# Side-chain swaps in a nanobody against MEMO1

The target is the eukaryotic protein MEMO1, with this sequence: MQRFSKFLLLPCSYPIKIVPILVGGLSSENEAMYGKLLAKYMDDPRNFFSVSSDFCHWGFRFNYMHYDKIHGPVHKSIEALDRMGMDIIQTGDPDSFKCYLDQFGNTICGRHPISVFLHMLRTCSTNISIGFVRYEQSSQCKTTKDSSVSYASAVAKVDGGKMRHVAS

The starting nanobody, numbered sequentially along its chain, is: EVQLVESGGGLVQAGGSLRLSCAASGFTFSDHMLYWYRQAPGKEREWVAAIDDEDIAMYADSVKGRFTISRDNSKNTVYLQMNSLKPEDTAVYYCNVLLHRDDGFRSRYWGQGTQVTVSS

Predicted structure:
């Protein structure tokens, strides 16, 4: 069962409204459409977006056992696969992310909400950078009898004052 | 200082070929993914191809089967072989790298670009 993206609310000193958005299975066309529709909210500084996702679900029970032996043990191959995806997400390009998923089939539960978010970044007028701040695996897989789930968290922020309309 | 310098662009007839090069310096080239982007007049910059540090390549649908990305770590250079060129491939082509910062974010570096013009 795929997991949908979640929005996390951080406490603040003024009224906050939460808009929960559950993202089901989407075509690439619909991901682009929803990204365009939501992009205007990204340009409003009163809005905050938080997206978390599981990354690789590895093992026989997940029907996914990608392994490139050049990395040595299985868990290192899983990490390399996940970090390639994270690098691609940090480019902000939804097309390269789609190609990565098509080519490697990584079992990322939040693939659809991530794609919607990348389309929002492509459409919005604000220059936003993405940084991954955490990566973990539930266990270190070593053999085909093992399984794990990878976790990653990213934050997006307005890219520094250098590009900026800091004064605007 | 990080530098990326593209070369090899030019004017070519439809159906022709060009090979672009991007010479890199100022970082450990062999450790990073390299990207090619392009920007046609009046359009947004778009991703074309990527190659990781293990020579695994990815391509945008519009160029699959026609373009080949490769790298030579001994020369700190990434290449884009462009075959069967079409007028819609006319653009400025840029190479790009993301480098790690101390704060967990990446800094994105671009070359100055090289013009490719495909005439019908």

Every structure and outcome here comes from computed predictions of the interface, and none from a measurement of binding.

Trial 1. We begin with R101P in the nanobody's CDR3, and the modelled interface deteriorates sharply. Arg101 sits near the target's Lys157, so removing its positive charge might seem helpful, yet the proline variant cannot be placed reliably on the target. Proline restricts the backbone and may distort the loop, at a cost that outweighs any relief from repulsion. The starting sequence remains our working design.

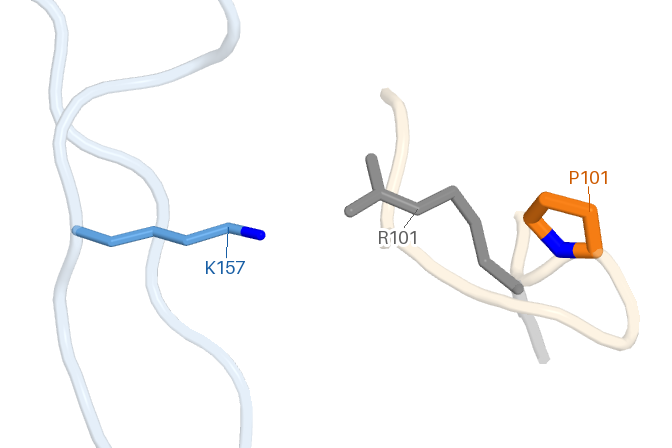
R101P laid onto the earlier design's pose near target Lys157, with the old side chain in gray, the new one in orange and the target in blue. In every panel, a dashed line is a polar contact in that particular model; the text counts only contacts that most of the models share.

Trial 2. Y59L, in CDR2, is predicted to improve binding. Tyrosine only grazes the target's Cys99, and leucine does the same, so these contacts do not explain the gain. Leu59 goes into the working design.

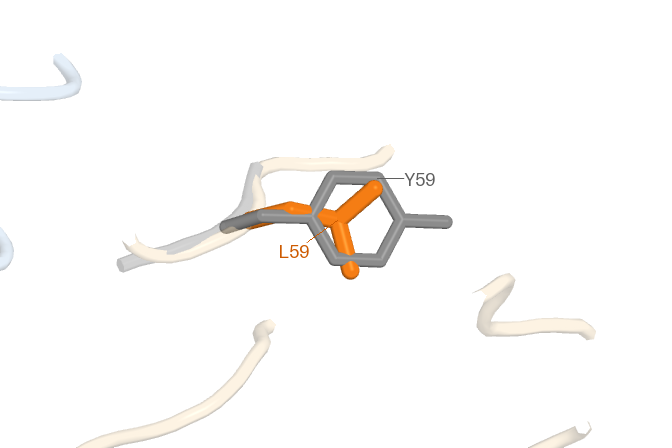
The Y59L swap, with no target residue close enough to be drawn.

Trial 3. With F105Y, in CDR3, the modelled interface deteriorates badly. The nanobody's Phe105 lies against a patch formed by target Ser129, Ile130, Gly131, Val155 and Lys157. Tyrosine adds just a hydroxyl group, but no dependable pose emerges. The patch may have no room for that group, or no partner to compensate for burying it. We keep phenylalanine.

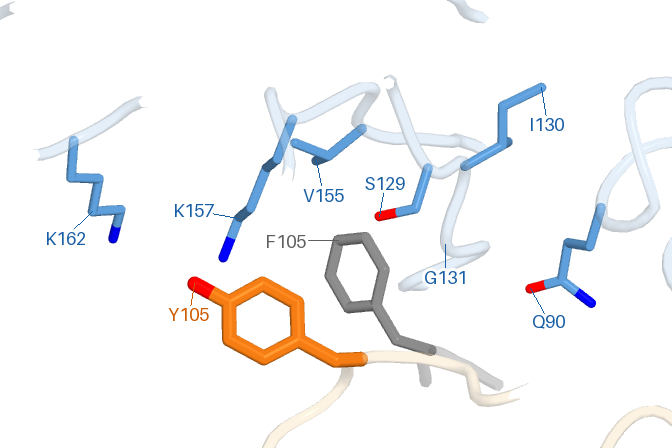
F105Y among target residues including Ser129, Ile130, Gly131, Val155 and Lys157.

Trial 4. Next comes M33W in CDR1, which is predicted to impair binding severely. Met33 rests against Met84, Asp87 and Ile88 on a target helix, whereas the tryptophan variant has no convincing placement. A flexible methionine can follow that surface, and a large, rigid ring system probably cannot. Met33 stays.

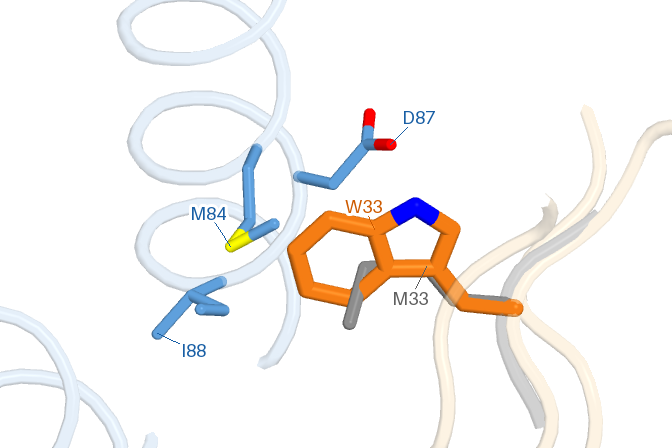
M33W laid onto the earlier design's pose, beside target Met84, Asp87 and Ile88.

Trial 5. L59M leaves the modelled interface essentially unchanged. Like leucine, methionine at this CDR2 position makes only glancing contact with the target's Cys99, so there seems to be little for its extra flexibility to exploit. The working design retains Leu59.

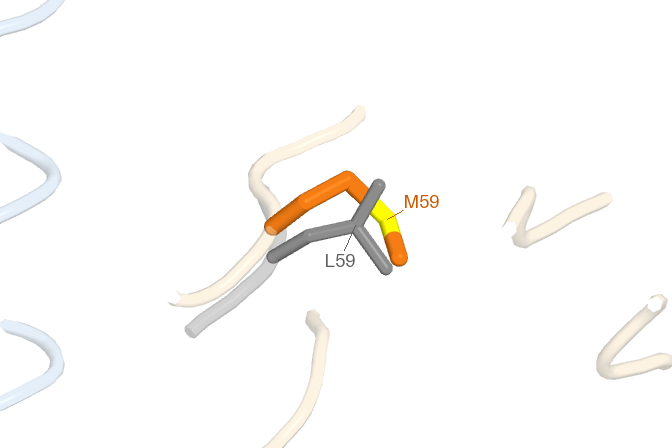
The L59M swap, with no target residue near enough to appear.

Trial 6. The CDR3 swap L98R makes the modelled interface deteriorate steeply. Leu98 sits against Gln90 and Thr91 of the target helix. With arginine the pose is too uncertain for us to read new contacts, but a long, charged side chain plausibly fits poorly in a space that suits a compact, nonpolar one. We leave this swap behind.

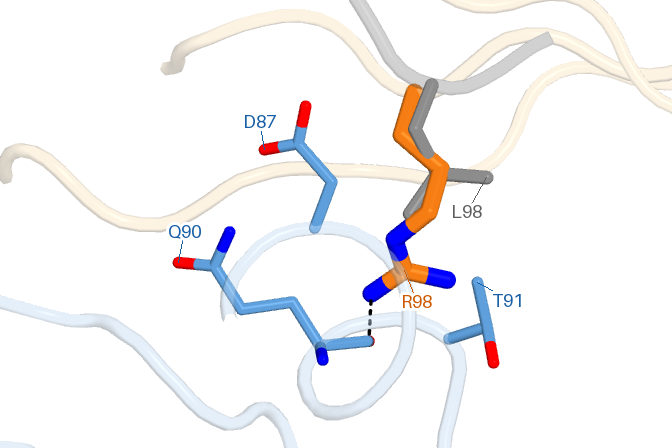
L98R beside target Asp87, Gln90 and Thr91.

Trial 7. R106K, also in CDR3, makes no appreciable difference to predicted binding. Arginine and lysine both form a salt bridge with the target's Asp87 and lean against its Gln90, which suggests that either positive group serves at this stage. The variant also recovers a hydrogen bond from nanobody Tyr35 to Asp87, seen in the starting model, without a clear overall gain. Arg106 remains.

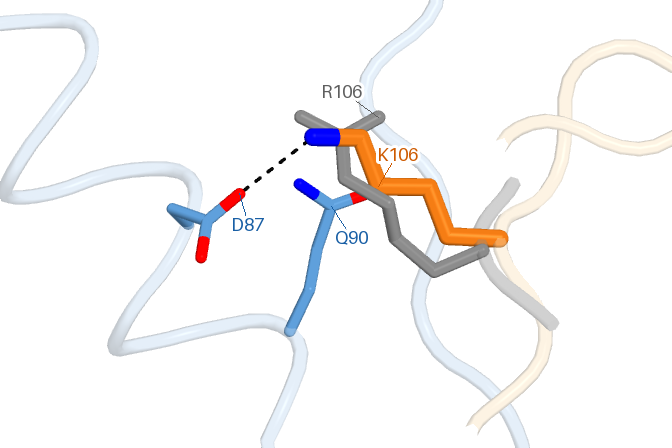
R106K with target Asp87 and Gln90.

Trial 8. F105N is predicted to impair binding greatly. The phenyl ring that covers the target's strand residues, including Ile130 and Val155, gives way to a small polar amide, and the complex can no longer be modelled with confidence. Together with the tyrosine result, this suggests that the patch favors a sizeable hydrophobic side chain without a polar tip. Phe105 stays in the working design.

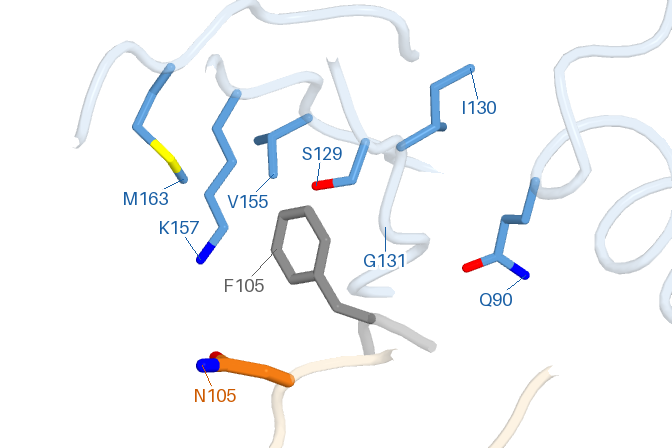
F105N laid onto the earlier design's pose, near target residues including Ser129, Ile130, Gly131, Val155 and Lys157.

Trial 9. The modelled interface improves with E54S, in CDR2. Glutamate lies against the target's His71, while serine only brushes that residue and neighboring Ile70. Elsewhere, nanobody Tyr35 regains its hydrogen bond to target Asp87, although the same bond brings no clear benefit with R106K. One possible reading is that this site prefers a shorter, neutral side chain to a long, acidic one. We carry Ser54 forward alongside Leu59.

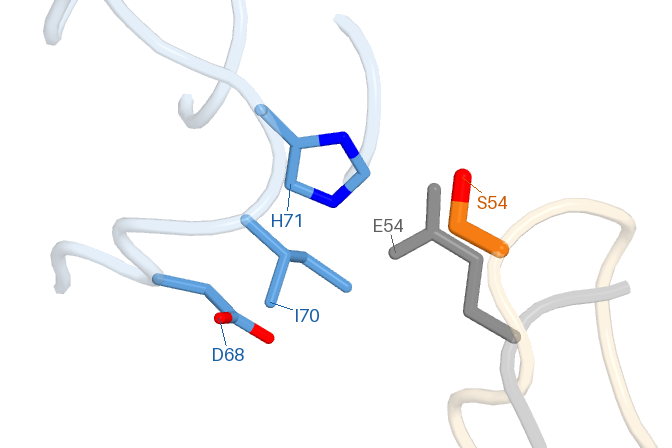
E54S near target Asp68, Ile70 and His71.

Trial 10. R108Q, in CDR3, is predicted to improve binding. Arg108 rests on the target's Thr91, donates a hydrogen bond to its backbone and forms a salt bridge with target Asp93. Glutamine gives these up and merely skims Thr91, Met163 and Arg164 of the target. Other parts of the loop gain, however: nanobody Gly104 makes a backbone hydrogen bond to target Gln90, while nanobody Arg106 hydrogen-bonds to that same residue and settles against target Asp87. The swap may let CDR3 seat itself better as a whole, which would outweigh the local losses. Gln108 joins the working design.

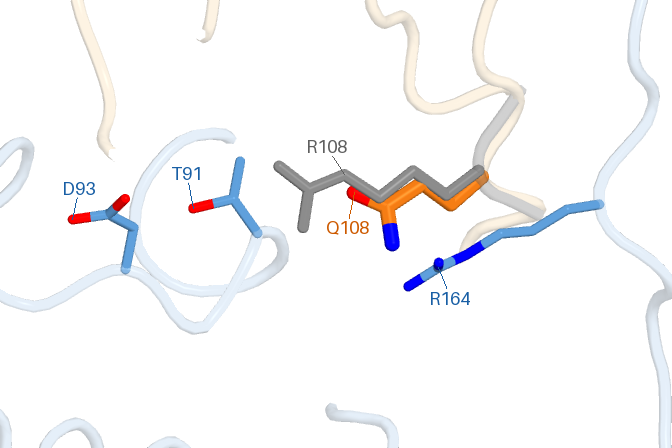
R108Q with target Thr91, Asp93 and Arg164.

Trial 11. Back in CDR1, the modelled interface deteriorates with M33N. Asparagine stays against the target's Asp87 and adds a hydrogen bond to it, but loses methionine's contacts with target Met84 and Ile88. The new polar bond apparently fails to repay the lost hydrophobic packing. Since tryptophan also fares poorly, both shape and nonpolar character seem to matter, and we keep Met33.

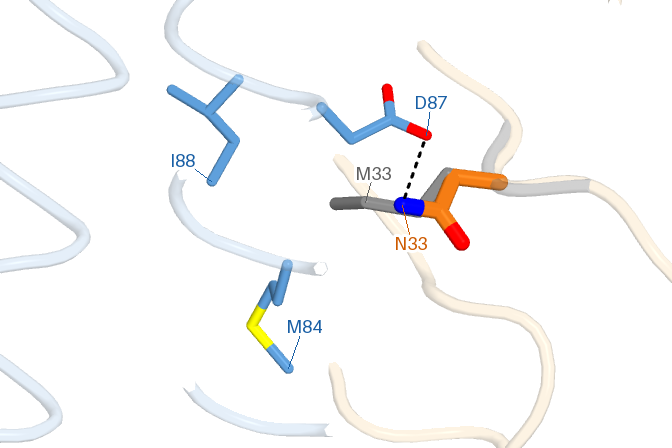
M33N beside target Met84, Asp87 and Ile88.

Trial 12. Predicted binding holds about steady with S54N. In the current working design, Ser54 rests against the target's Ile70, and asparagine preserves that contact. This CDR2 site appears to accept a somewhat larger neutral group without rewarding it, so serine remains.

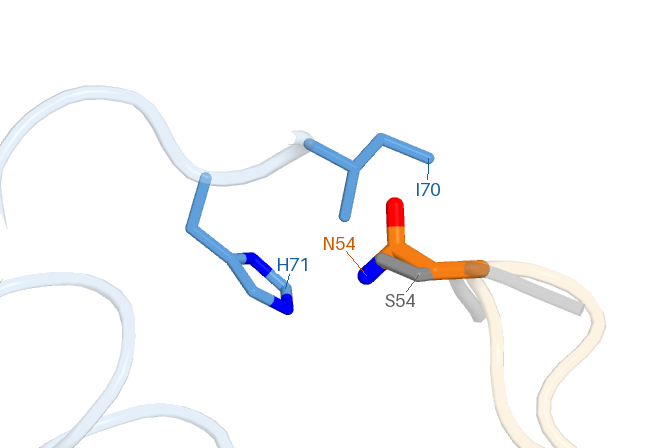
S54N near target Ile70 and His71.

Trial 13. L59G has little effect on the modelled interface. Glycine has no side chain, yet the marginal contact with the target's Cys99 persists. Because both methionine and glycine can stand in for leucine, the earlier gain probably owes more to removing tyrosine than to adding leucine. We continue with Leu59.

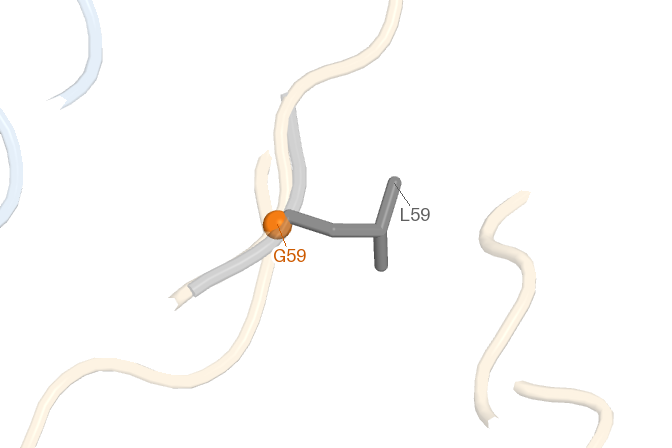
The L59G swap, with no target residue within drawing range.

Trial 14. With S54T, the modelled interface is much the same as before. Threonine meets the target's Ile70 as serine does, and its extra methyl group brings no evident advantage. The similar results for serine, asparagine and threonine fit a general preference for a small, uncharged residue over glutamate. Ser54 is retained.

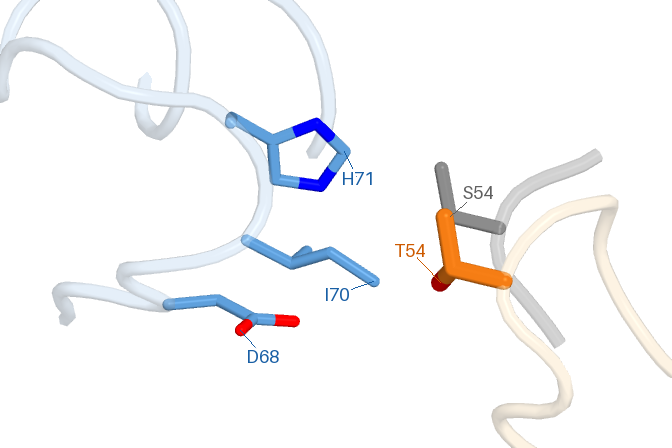
S54T near target Asp68, Ile70 and His71.

Trial 15. L98I, in CDR3, is predicted to impair binding severely. Isoleucine keeps leucine's contact with the target's Thr91 but loses the one with Gln90. The disturbance also reaches target Asp87, which loses its hydrogen bond from nanobody Tyr35 and its packing against nanobody Arg106. Isoleucine matches leucine in size but branches closer to the backbone, which may unsettle the fit along the helix. Taken with the arginine result, this points to a need for leucine's shape as well as its hydrophobicity. Leu98 stays.

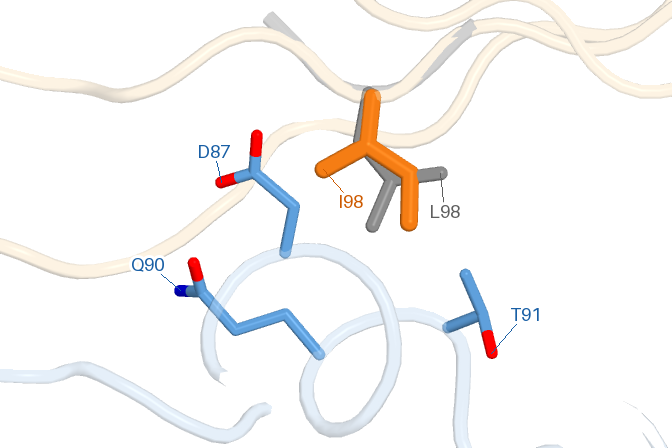
L98I beside target Asp87, Gln90 and Thr91.

The best design overall carries Y59L+E54S+R108Q. Its modelled interface improves greatly on the starting one and is predicted with confidence. Its sequence is: EVQLVESGGGLVQAGGSLRLSCAASGFTFSDHMLYWYRQAPGKEREWVAAIDDSDIAMLADSVKGRFTISRDNSKNTVYLQMNSLKPEDTAVYYCNVLLHRDDGFRSQYWGQGTQVTVSS

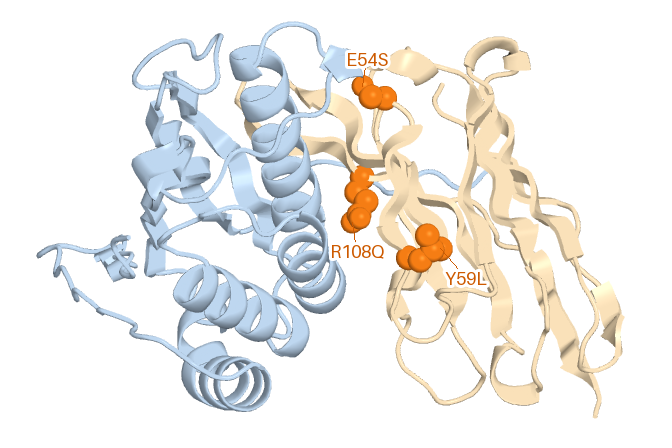
The whole final complex, with the target in pale blue, the nanobody in pale orange and the side chains changed by Y59L+E54S+R108Q as orange spheres.

So what does MEMO1 want from a binder? The predictions favor closely fitted hydrophobic side chains: nanobody Phe105 on the target's strand patch around Ile130 and Val155, Leu98 against target Gln90 and Thr91, and Met33 against target Met84 and Ile88. The nanobody's Trp47, Ile56 and Met58 add packing around target Cys99, Tyr100 and Phe104, though no trial tests them.

The modelled polar contacts center on the target's Asp87 and Gln90. The nanobody meets them with the hydroxyl of Tyr35, the backbone of Gly104 and a positive side chain at position 106, where lysine matches arginine in an earlier working design. Toward the edges, the predictions favor a small neutral residue at nanobody position 54, glutamine over arginine at 108, and leucine, methionine or glycine in place of tyrosine at 59.

The predictions argue against proline at nanobody position 101, a hydroxyl or amide at 105, a bulky ring or short polar group at 33, and a positive charge or altered branching at 98. They favor preserving the fit of the hydrophobic side chains, where even a conservative swap can be costly, and making changes around the rim of the interface.